Target, the phosphocarrier protein HPr: MYSKEVIVRNKTGIHARPATMFVKMASSFTSDISIEKDGKQANCKSLINILSMGITKDCKIKISADGFDEEKAVSELVKMVEAKFGEA

Starting binder, a nanobody (VHH): EVQLVESGGGVVQPGGSLRLSCAASGFTIGDYVLYWYRQAAGIERELIASILDNDNIDYVDSVKGRFTISRDNSENTMYLQMNSLRAEDTGLYYCAALDVDDPDYPDPLYWGQGTLVTVSS

Here is the predicted structure of the unmutated complex.
Amino acid sequence: MYSKEVIVRNKTGIHARPATMFVKMASSFTSDISIEKDGKQANCKSLINILSMGITKDCKIKISADGFDEEKAVSELVKMVEAKFGEA
Amino acid sequence: EVQLVESGGGVVQPGGSLRLSCAASGFTIGDYVLYWYRQAAGIERELIASILDNDNIDYVDSVKGRFTISRDNSENTMYLQMNSLRAEDTGLYYCAALDVDDPDYPDPLYWGQGTLVTVSS
């Protein structure tokens, strides 16, 4: 298992488009991937699960993966968050 | 002109089935992330099913096992097969499309007008 924390800095947080980008990338990895905010967890391969998290700007989240590609999965998802999902 | 048009709604008895269609024009449906929402009277729209452009599919728990989302790129149409319908499924059903590649539009860009589903005895 591999984990990293990151702070969401894009204006919209993890809403429709950012959540969809996140789920698409997470689904490209074979590892089991979860996201955690304030003790609440969601499966990163489920769009509806991610949207239920209510992740907004300035939320601290923890991305965890367990599997063959766990380090790559976490690293790429953290990069996406740090890049603010391509938002200004 | 870009348009989504829902159809297939109607009145059905509990336990019955309906198949909703969402026909797209002015864009290629396979390039978009697609959603079904529903709205009961006096309630905000609820996302109930999604199909991503990479074919990842998800459902809200209340419809899982009863509803099936699909798309047919050759007909430029998305579908929602609704089985074992309940009174709680009554509402307006909307389809929506998101361009995941455009960061200026963080929410679904195109919406249909809705098709009414009424489940009653």
């Amino acid at each position: 298992m591999y984990s990293k924390e990151v702070i969401v800095r894009n204006k919209t947080g993890i809403h429709a488009r950012p959540a969809t980008m996140f789920v698409k990338m997470a689904s490209s990895f074979t590892s089991d991937i979860s996201i955690e905010k304030d003790g609440k967890q969601a499966n990163c391969k489920s769009l509806i699960n991610i949207l239920s998290m209510g992740i907004t700007k300035d939320c601290k989240i923890k991305i965890s993966a367990d599997g063959f590609d766990e380090e790559k999965a976490v690293s790429e998802l953290v990069k996406m968050v740090e890049a603010k999902f391509g938002e200004a | 002109e870009v348009q989504l048009v829902e159809s297939g709604g109607g009145v059905v008895q509990p336990g019955g089935s309906l198949r909703l269609s969402c026909a797209a024009s002015g864009f290629t449906i396979g390039d978009y992330v697609l959603y079904w929402y529903r709205q009961a009277a006096g309630i905000e729209r609820e996302l109930i099913a999604s199909i991503l452009d990479n074919d990842n599919i998800d459902y809200v728990d209340s419809v899982k096992g009863r509803f099936t989302i699909s798309r047919d790129n050759s007909e430029n149409t998305m579908y929602l097969q609704m089985n074992s319908l309940r009174a709680e499924d009554t509402g307006l059903y909307y389809c929506a499309a998101l361009d995941v590649d455009d960061p200026d539009y963080p929410d679904p860009l195109y919406w249909g007008q809705g098709t009414l589903v009424t489940v009653s005895s």

The site centred on two helical stretches of HPr, one carrying R17, T20, K24 and S27, the other L47 and I48, just after S46. The binder's CDR3 lay against target R17, CDR1 covered T20, and CDR2 reached from K24 to I48. Binder framework residues L47 and V60 also rested on target I48. Numbering runs sequentially along each chain and follows no antibody scheme. All structures and binding effects were computed, not measured. Each variant was built on, and compared with, the best design so far (the incumbent).

Variant 1 combined D58Y and P103E. Binder D58 had hydrogen-bonded to target S46 and the backbone of L47 and I48, while P103 lay against target R17 and G86. The pair was predicted to be strongly affinity-reducing. No reliable pose emerged, but an aspartate suits the exposed backbone amides at the start of a helix, and tyrosine probably could not cap them.

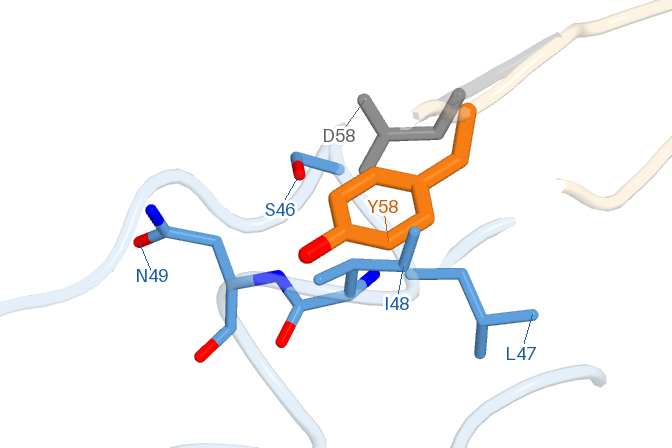
D58Y overlaid on the earlier pose near target S46 to N49, with the old side chain gray, the new one orange and target residues blue. Each close-up shows one of several predicted models, with close polar atoms joined by dashes; the text counts only contacts that most of the models share.

Variant 2 joined D58Y to P106E and D107M. Besides the D58 hydrogen bonds, the binder had used P106 to contact target T12 and the R17 backbone, and D107 had grazed target A16. Introducing all three sharply decreased predicted affinity. The binder could not be placed with confidence, and the shared D58Y was a plausible cause.

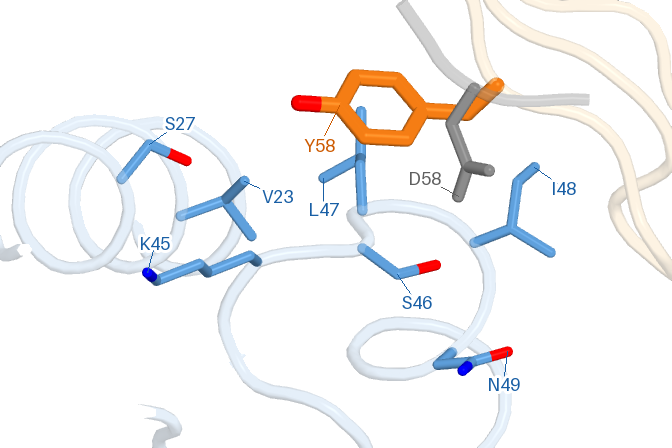
D58Y beside target V23, S27 and K45 to N49.

Variant 3 carried D53E, D58I and Y105Q. Binder D53 had formed a salt bridge with target K24, D58 had capped the helix, and Y105 had brushed target R17. Relative to the incumbent, the modelled interaction was much weaker. Its geometry was uncertain, although an isoleucine side chain cannot accept the hydrogen bonds that aspartate did.

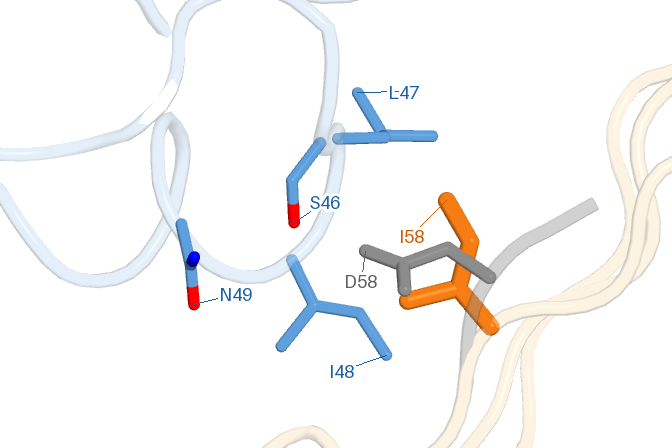
D58I with target S46, L47, I48 and N49.

Variant 4 paired S50W with Y105D, at binder positions that had lightly touched target L47 and R17, respectively. The computed binding call was a loss. No dependable pose was obtained; tryptophan may have been too bulky for the space beside target L47.

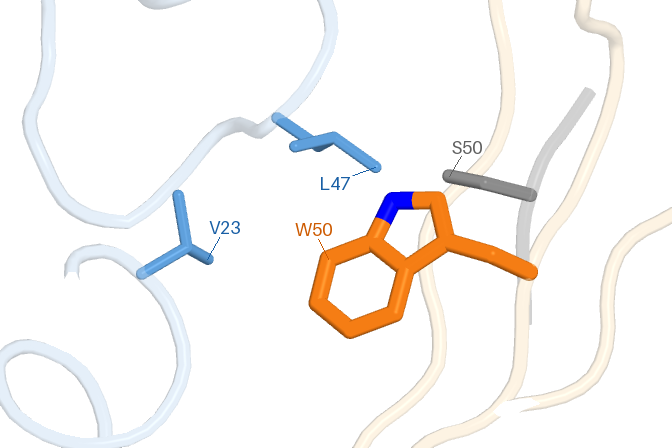
S50W near target V23 and L47.

Variant 5 comprised D53N, P103L and P106S, replacing the salt-bridge partner of target K24 and two prolines that had contacted target T12, R17 and G86. With these substitutions, the complex was expected to be less stable. Binder N53 kept a hydrogen bond to K24, L103 only skimmed R17, and S106 made no lasting contact. Lost charge pairing and looser CDR3 packing could both have contributed.

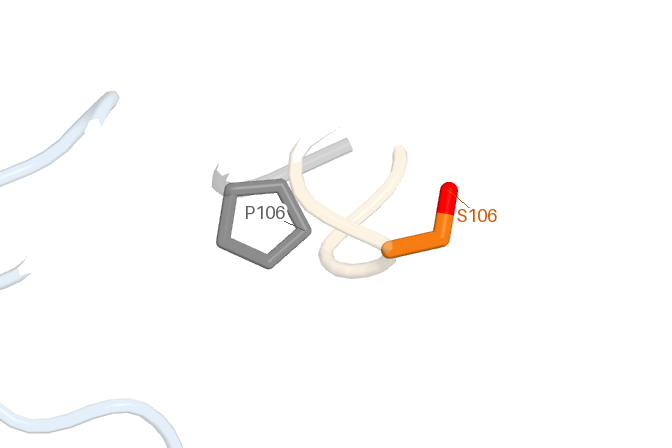
P106S, with the old binder overlaid on the new pose and no target residue near enough to draw.

Variant 6 introduced V100P and D102N. Both binder residues had hydrogen-bonded through their backbones to target R17, and V100 had also contacted T20 and M21. The pair was predicted to be roughly affinity-neutral. P100 retained its bond, whereas N102 merely grazed R17. Binder L98 gained contact with target A16, and Y35 lost a hydrogen bond to target T20, so gains and losses may have cancelled.

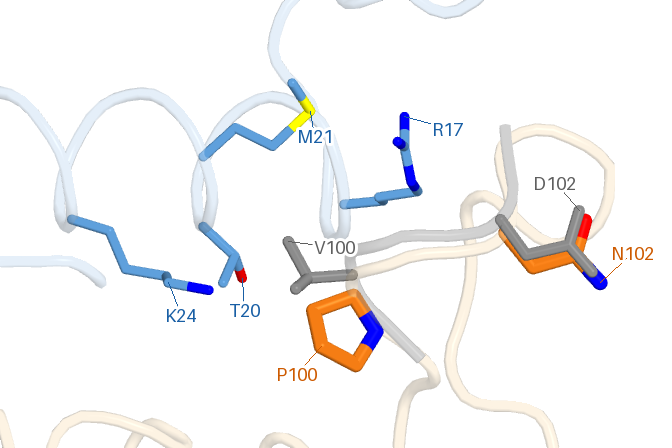
V100P and D102N with target R17, T20, M21 and K24.

Variant 7 contained N56R, D58E and P106A. Binder N56 had hydrogen-bonded to target S27, D58 had capped the helix, and P106 had met target T12 and R17. Introducing them left predicted affinity about unchanged, and the starting design remained the incumbent. R56 bonded to the target K45 backbone, A106 lost contact, and E58 preserved the capping bonds, suggesting that a longer carboxylate could serve there.

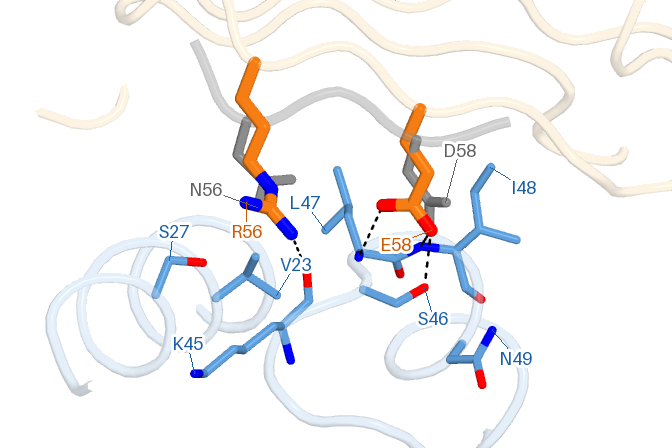
D58E and N56R with target V23, S27 and K45 to N49.

Variant 8 combined N56I and V100P, at binder positions that had bonded to target S27 and engaged target R17, T20 and M21, respectively. The modelled interaction was stronger, and this variant became the incumbent. I56 lightly touched target V23 and S27, and P100 kept the R17 bond. Binder N54 gained contact with target K24, and L98 and P106 with target A16, although Y35 and D102 lost hydrogen bonds. Comparison with variant 6 hinted that a nonpolar residue near V23 helped, but D102N there prevented a clean attribution.

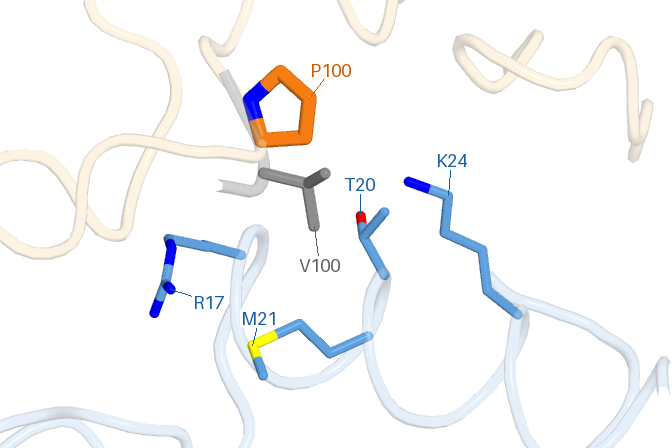
V100P beside target R17, T20, M21 and K24.

Variant 9 added S50V and L98Y. Binder S50 had skimmed target L47 and I48, and L98 had rested on target A16 and R17. The predicted call was a loss of binding. V50 packed more closely and Y98 bonded to the R17 backbone, but binder P100 and P106 lost bonds to target R17 and A16, respectively. The larger side chains may have displaced CDR3.

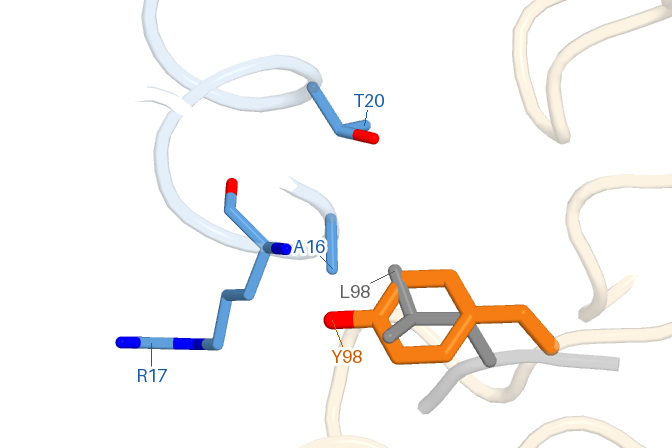
L98Y with target A16, R17 and T20.

Variant 10 paired S50E with the reversion I56N. Binder S50 had lain loosely against target L47 and I48, and I56 against target V23 and S27. The resulting complex was expected to be far less stable. No trustworthy pose was found; a charge beside two hydrophobic side chains was a likely liability, perhaps compounded by the reversion.

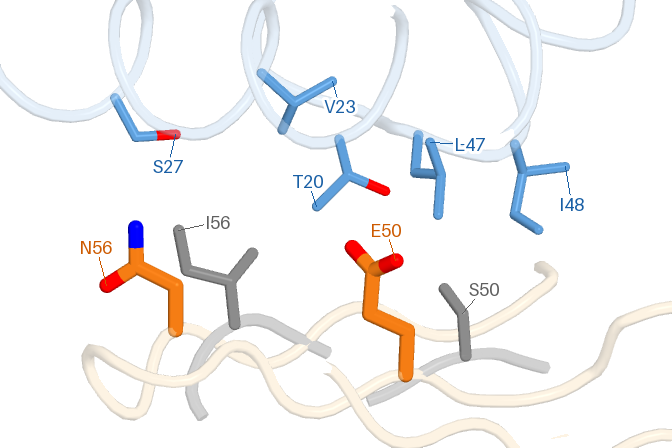
S50E and I56N with target T20, V23, S27, L47 and I48.

Variant 11 carried D58N and P106D. Binder D58 had capped the helix at target S46, and P106 had contacted target T12 and the backbone of A16 and R17. The pair was computed to be strongly affinity-reducing. The pose was unresolved. Because asparagine is close to aspartate in size, charge at position 58 may have mattered, though P106D could also have been responsible.

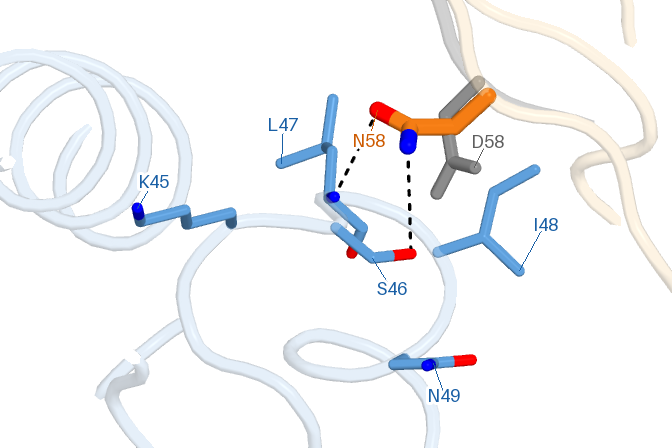
D58N beside target K45 to N49.

Variant 12 shortened two binder side chains through Y35S and I56V. Y35 had brushed target A16, T20 and L47, and I56 had brushed target V23 and S27. Introducing the pair decreased predicted affinity. S35 had no persistent contact, while V56 stayed marginally engaged and also reached target K45. Even lightly touching residues may have filled useful space.

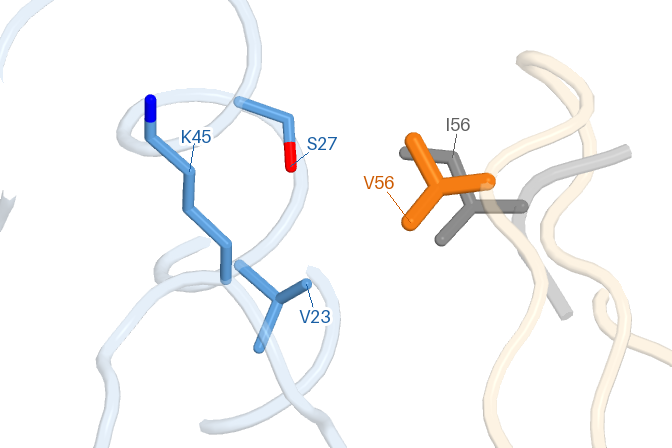
I56V with target V23, S27 and K45.

Variant 13 comprised I56Y and Y59R, where the binder had lightly contacted target V23 and S27 through I56, and target I48 through Y59. Relative to the incumbent, the modelled interaction was weaker. Y56 packed against target V23 and K45 and bonded to the K45 backbone, while R59 still grazed I48. These added contacts did not explain the decline.

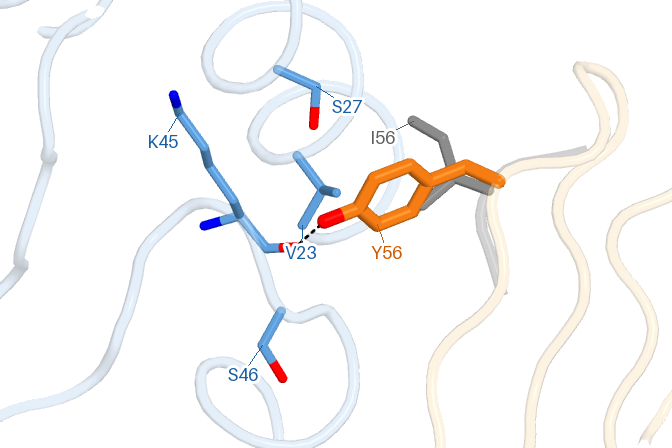
I56Y near target V23, S27, K45 and S46.

Variant 14 combined D53Q, P103Y and P106W. Binder D53 had paired with target K24, P103 had rested on target R17, and P106 had engaged target T12, A16 and R17. The computed call was a large loss. No pose could be assigned with confidence; removing the charge and replacing two compact prolines with aromatics may both have been costly.

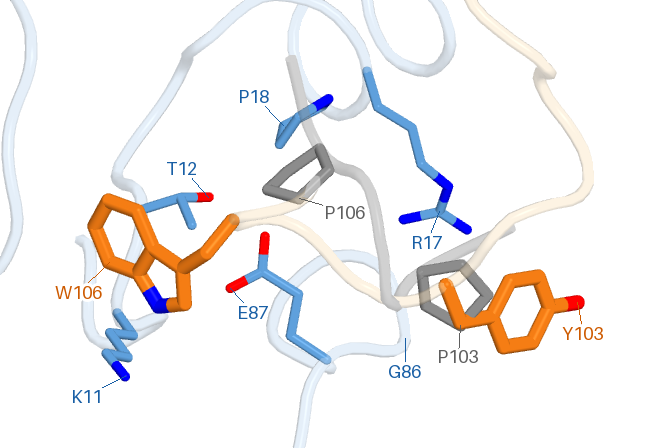
P106W and P103Y overlaid on the earlier pose near target T12, R17, P18, G86 and E87.

Variant 15 introduced S50Q and L52I. Binder S50 had skimmed target L47 and I48, and L52 had contacted target T20. With both in place, the complex was expected to be much less stable. Q50 packed against L47 and I48, and I52 against T20 and K24, but binder D58 lost its bonds to the target backbone. Extra bulk may have pushed the cap out of position.

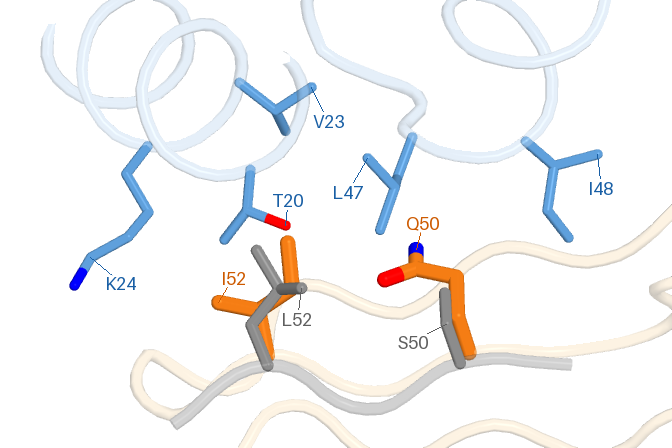
L52I and S50Q with target T20, V23, K24, L47 and I48.

Variant 16 paired Y59T with P106Y. Binder Y59 had grazed target I48, and P106 had contacted target T12 and the backbone of A16 and R17. The pair was predicted to be affinity-reducing. T59 still grazed I48, but Y106 kept only the T12 contact. Binder P100 and D107 also lost bonds to target R17 and H15, suggesting that the proline had helped shape the loop.

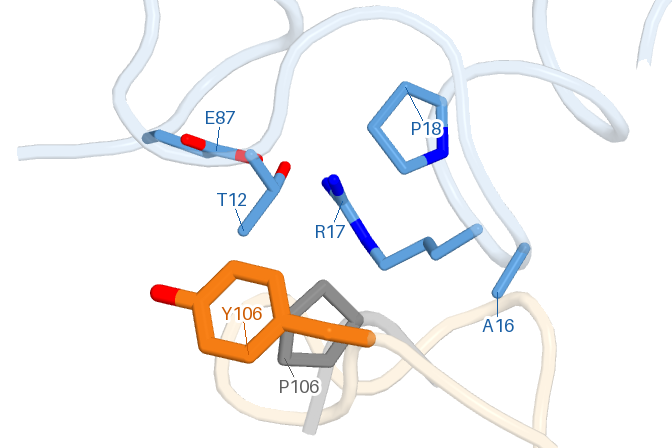
P106Y with target T12, A16, R17, P18 and E87.

Variant 17 contained D55G and D99G. Binder D55 had made no consistent contact, and D99 had only brushed target R17. Introducing both increased predicted affinity, and the variant became the incumbent. G55 remained out of contact, while the G99 backbone bonded to R17 and binder D101 formed a salt bridge with it. Binder P100 and P106 lost their backbone bonds. Glycine may have let CDR3 rearrange, though neither substitution was tested alone.

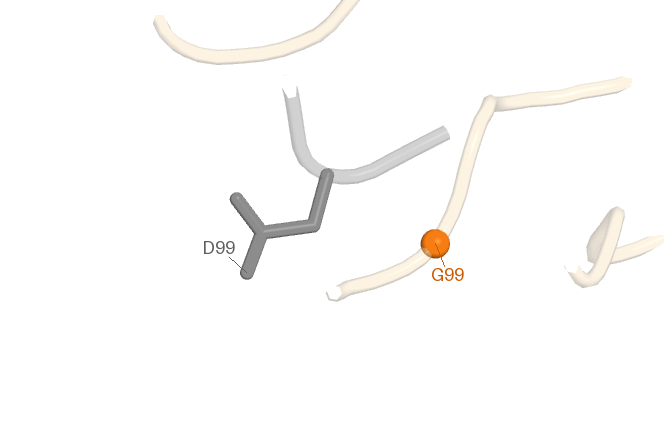
D99G, with no target residue close enough to be shown.

Variant 18 carried D53E, N54K and D58F. Binder D53 and N54 had both engaged target K24, and D58 had capped the helix. Relative to the incumbent, the modelled interaction was far weaker. The pose was uncertain, but phenylalanine could not supply the capping bonds, and a lysine beside K24 may have added repulsion.

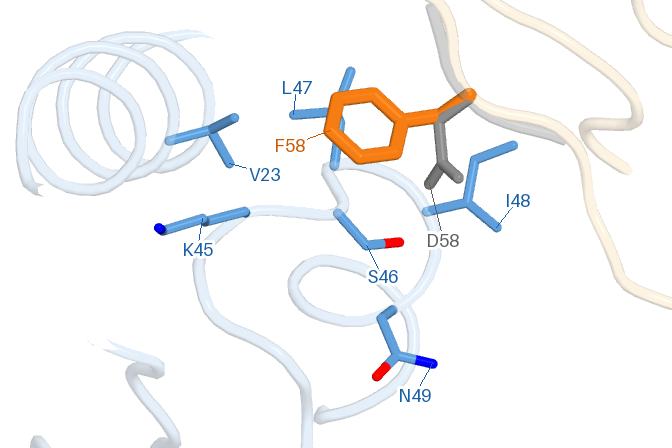
D58F overlaid on the earlier pose near target V23 and K45 to N49.

Variant 19 combined the reversion G99D with Y105R and P108L. Binder G99 had bonded to target R17, whereas Y105 and P108 had no regular contact. The predicted call was a large gain, making this variant the incumbent. D99 just touched R17, and neither R105 nor L108 engaged the target. Binder P100 and P106 recovered their bonds to R17, while D101 lost its salt bridge. The contacts did not account for the size of the gain, which may have reflected loop conformation.

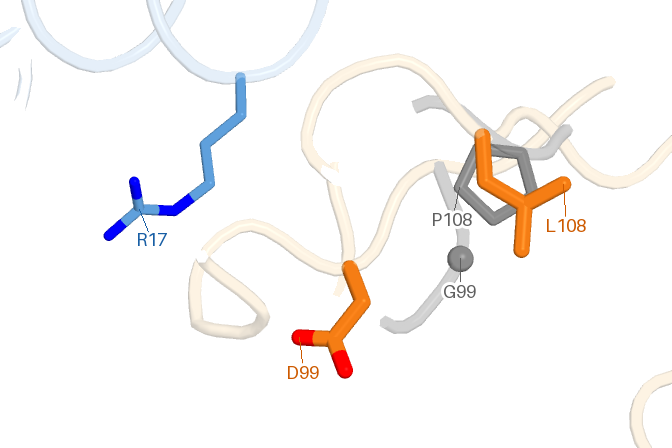
G99D and P108L with target R17.

Variant 19 was the best design overall. It differed from the start by D55G, N56I, V100P, Y105R and P108L, and had a confidently modelled interface and much stronger predicted binding.

Final sequence: EVQLVESGGGVVQPGGSLRLSCAASGFTIGDYVLYWYRQAAGIERELIASILDNGIIDYVDSVKGRFTISRDNSENTMYLQMNSLRAEDTGLYYCAALDPDDPDRPDLLYWGQGTLVTVSS

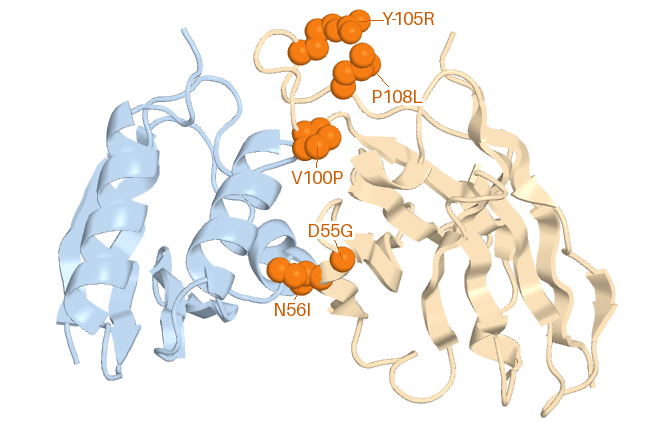
The final complex, with the target pale blue, the binder pale orange and side chains that differ from the start as orange spheres.

The predictions favored a carboxylate at binder position 58, bonded to target S46 and the backbone of L47 and I48. Glutamate preserved those bonds, whereas every variant with an uncharged replacement fared far worse, always alongside other substitutions. They also favored an aspartate at binder position 53 opposite target K24, with N54 beside it, and nonpolar packing by binder V33, L47 and L52 on target T20, I48 and V23, respectively. Isoleucine at position 56 and tyrosine at 35 were present in every improved design.

In CDR3, the favored arrangement surrounded target R17 with binder L98 and prolines at 100, 103 and 106, relying on packing and backbone hydrogen bonds. Residues with no direct contact appeared to matter too, possibly by shaping this loop. The predictions argued against enlarging or charging binder S50, neutralizing D53 or D58, and placing polar or aromatic residues at 106. Added contacts did not improve predicted binding where they came at the expense of the helix cap.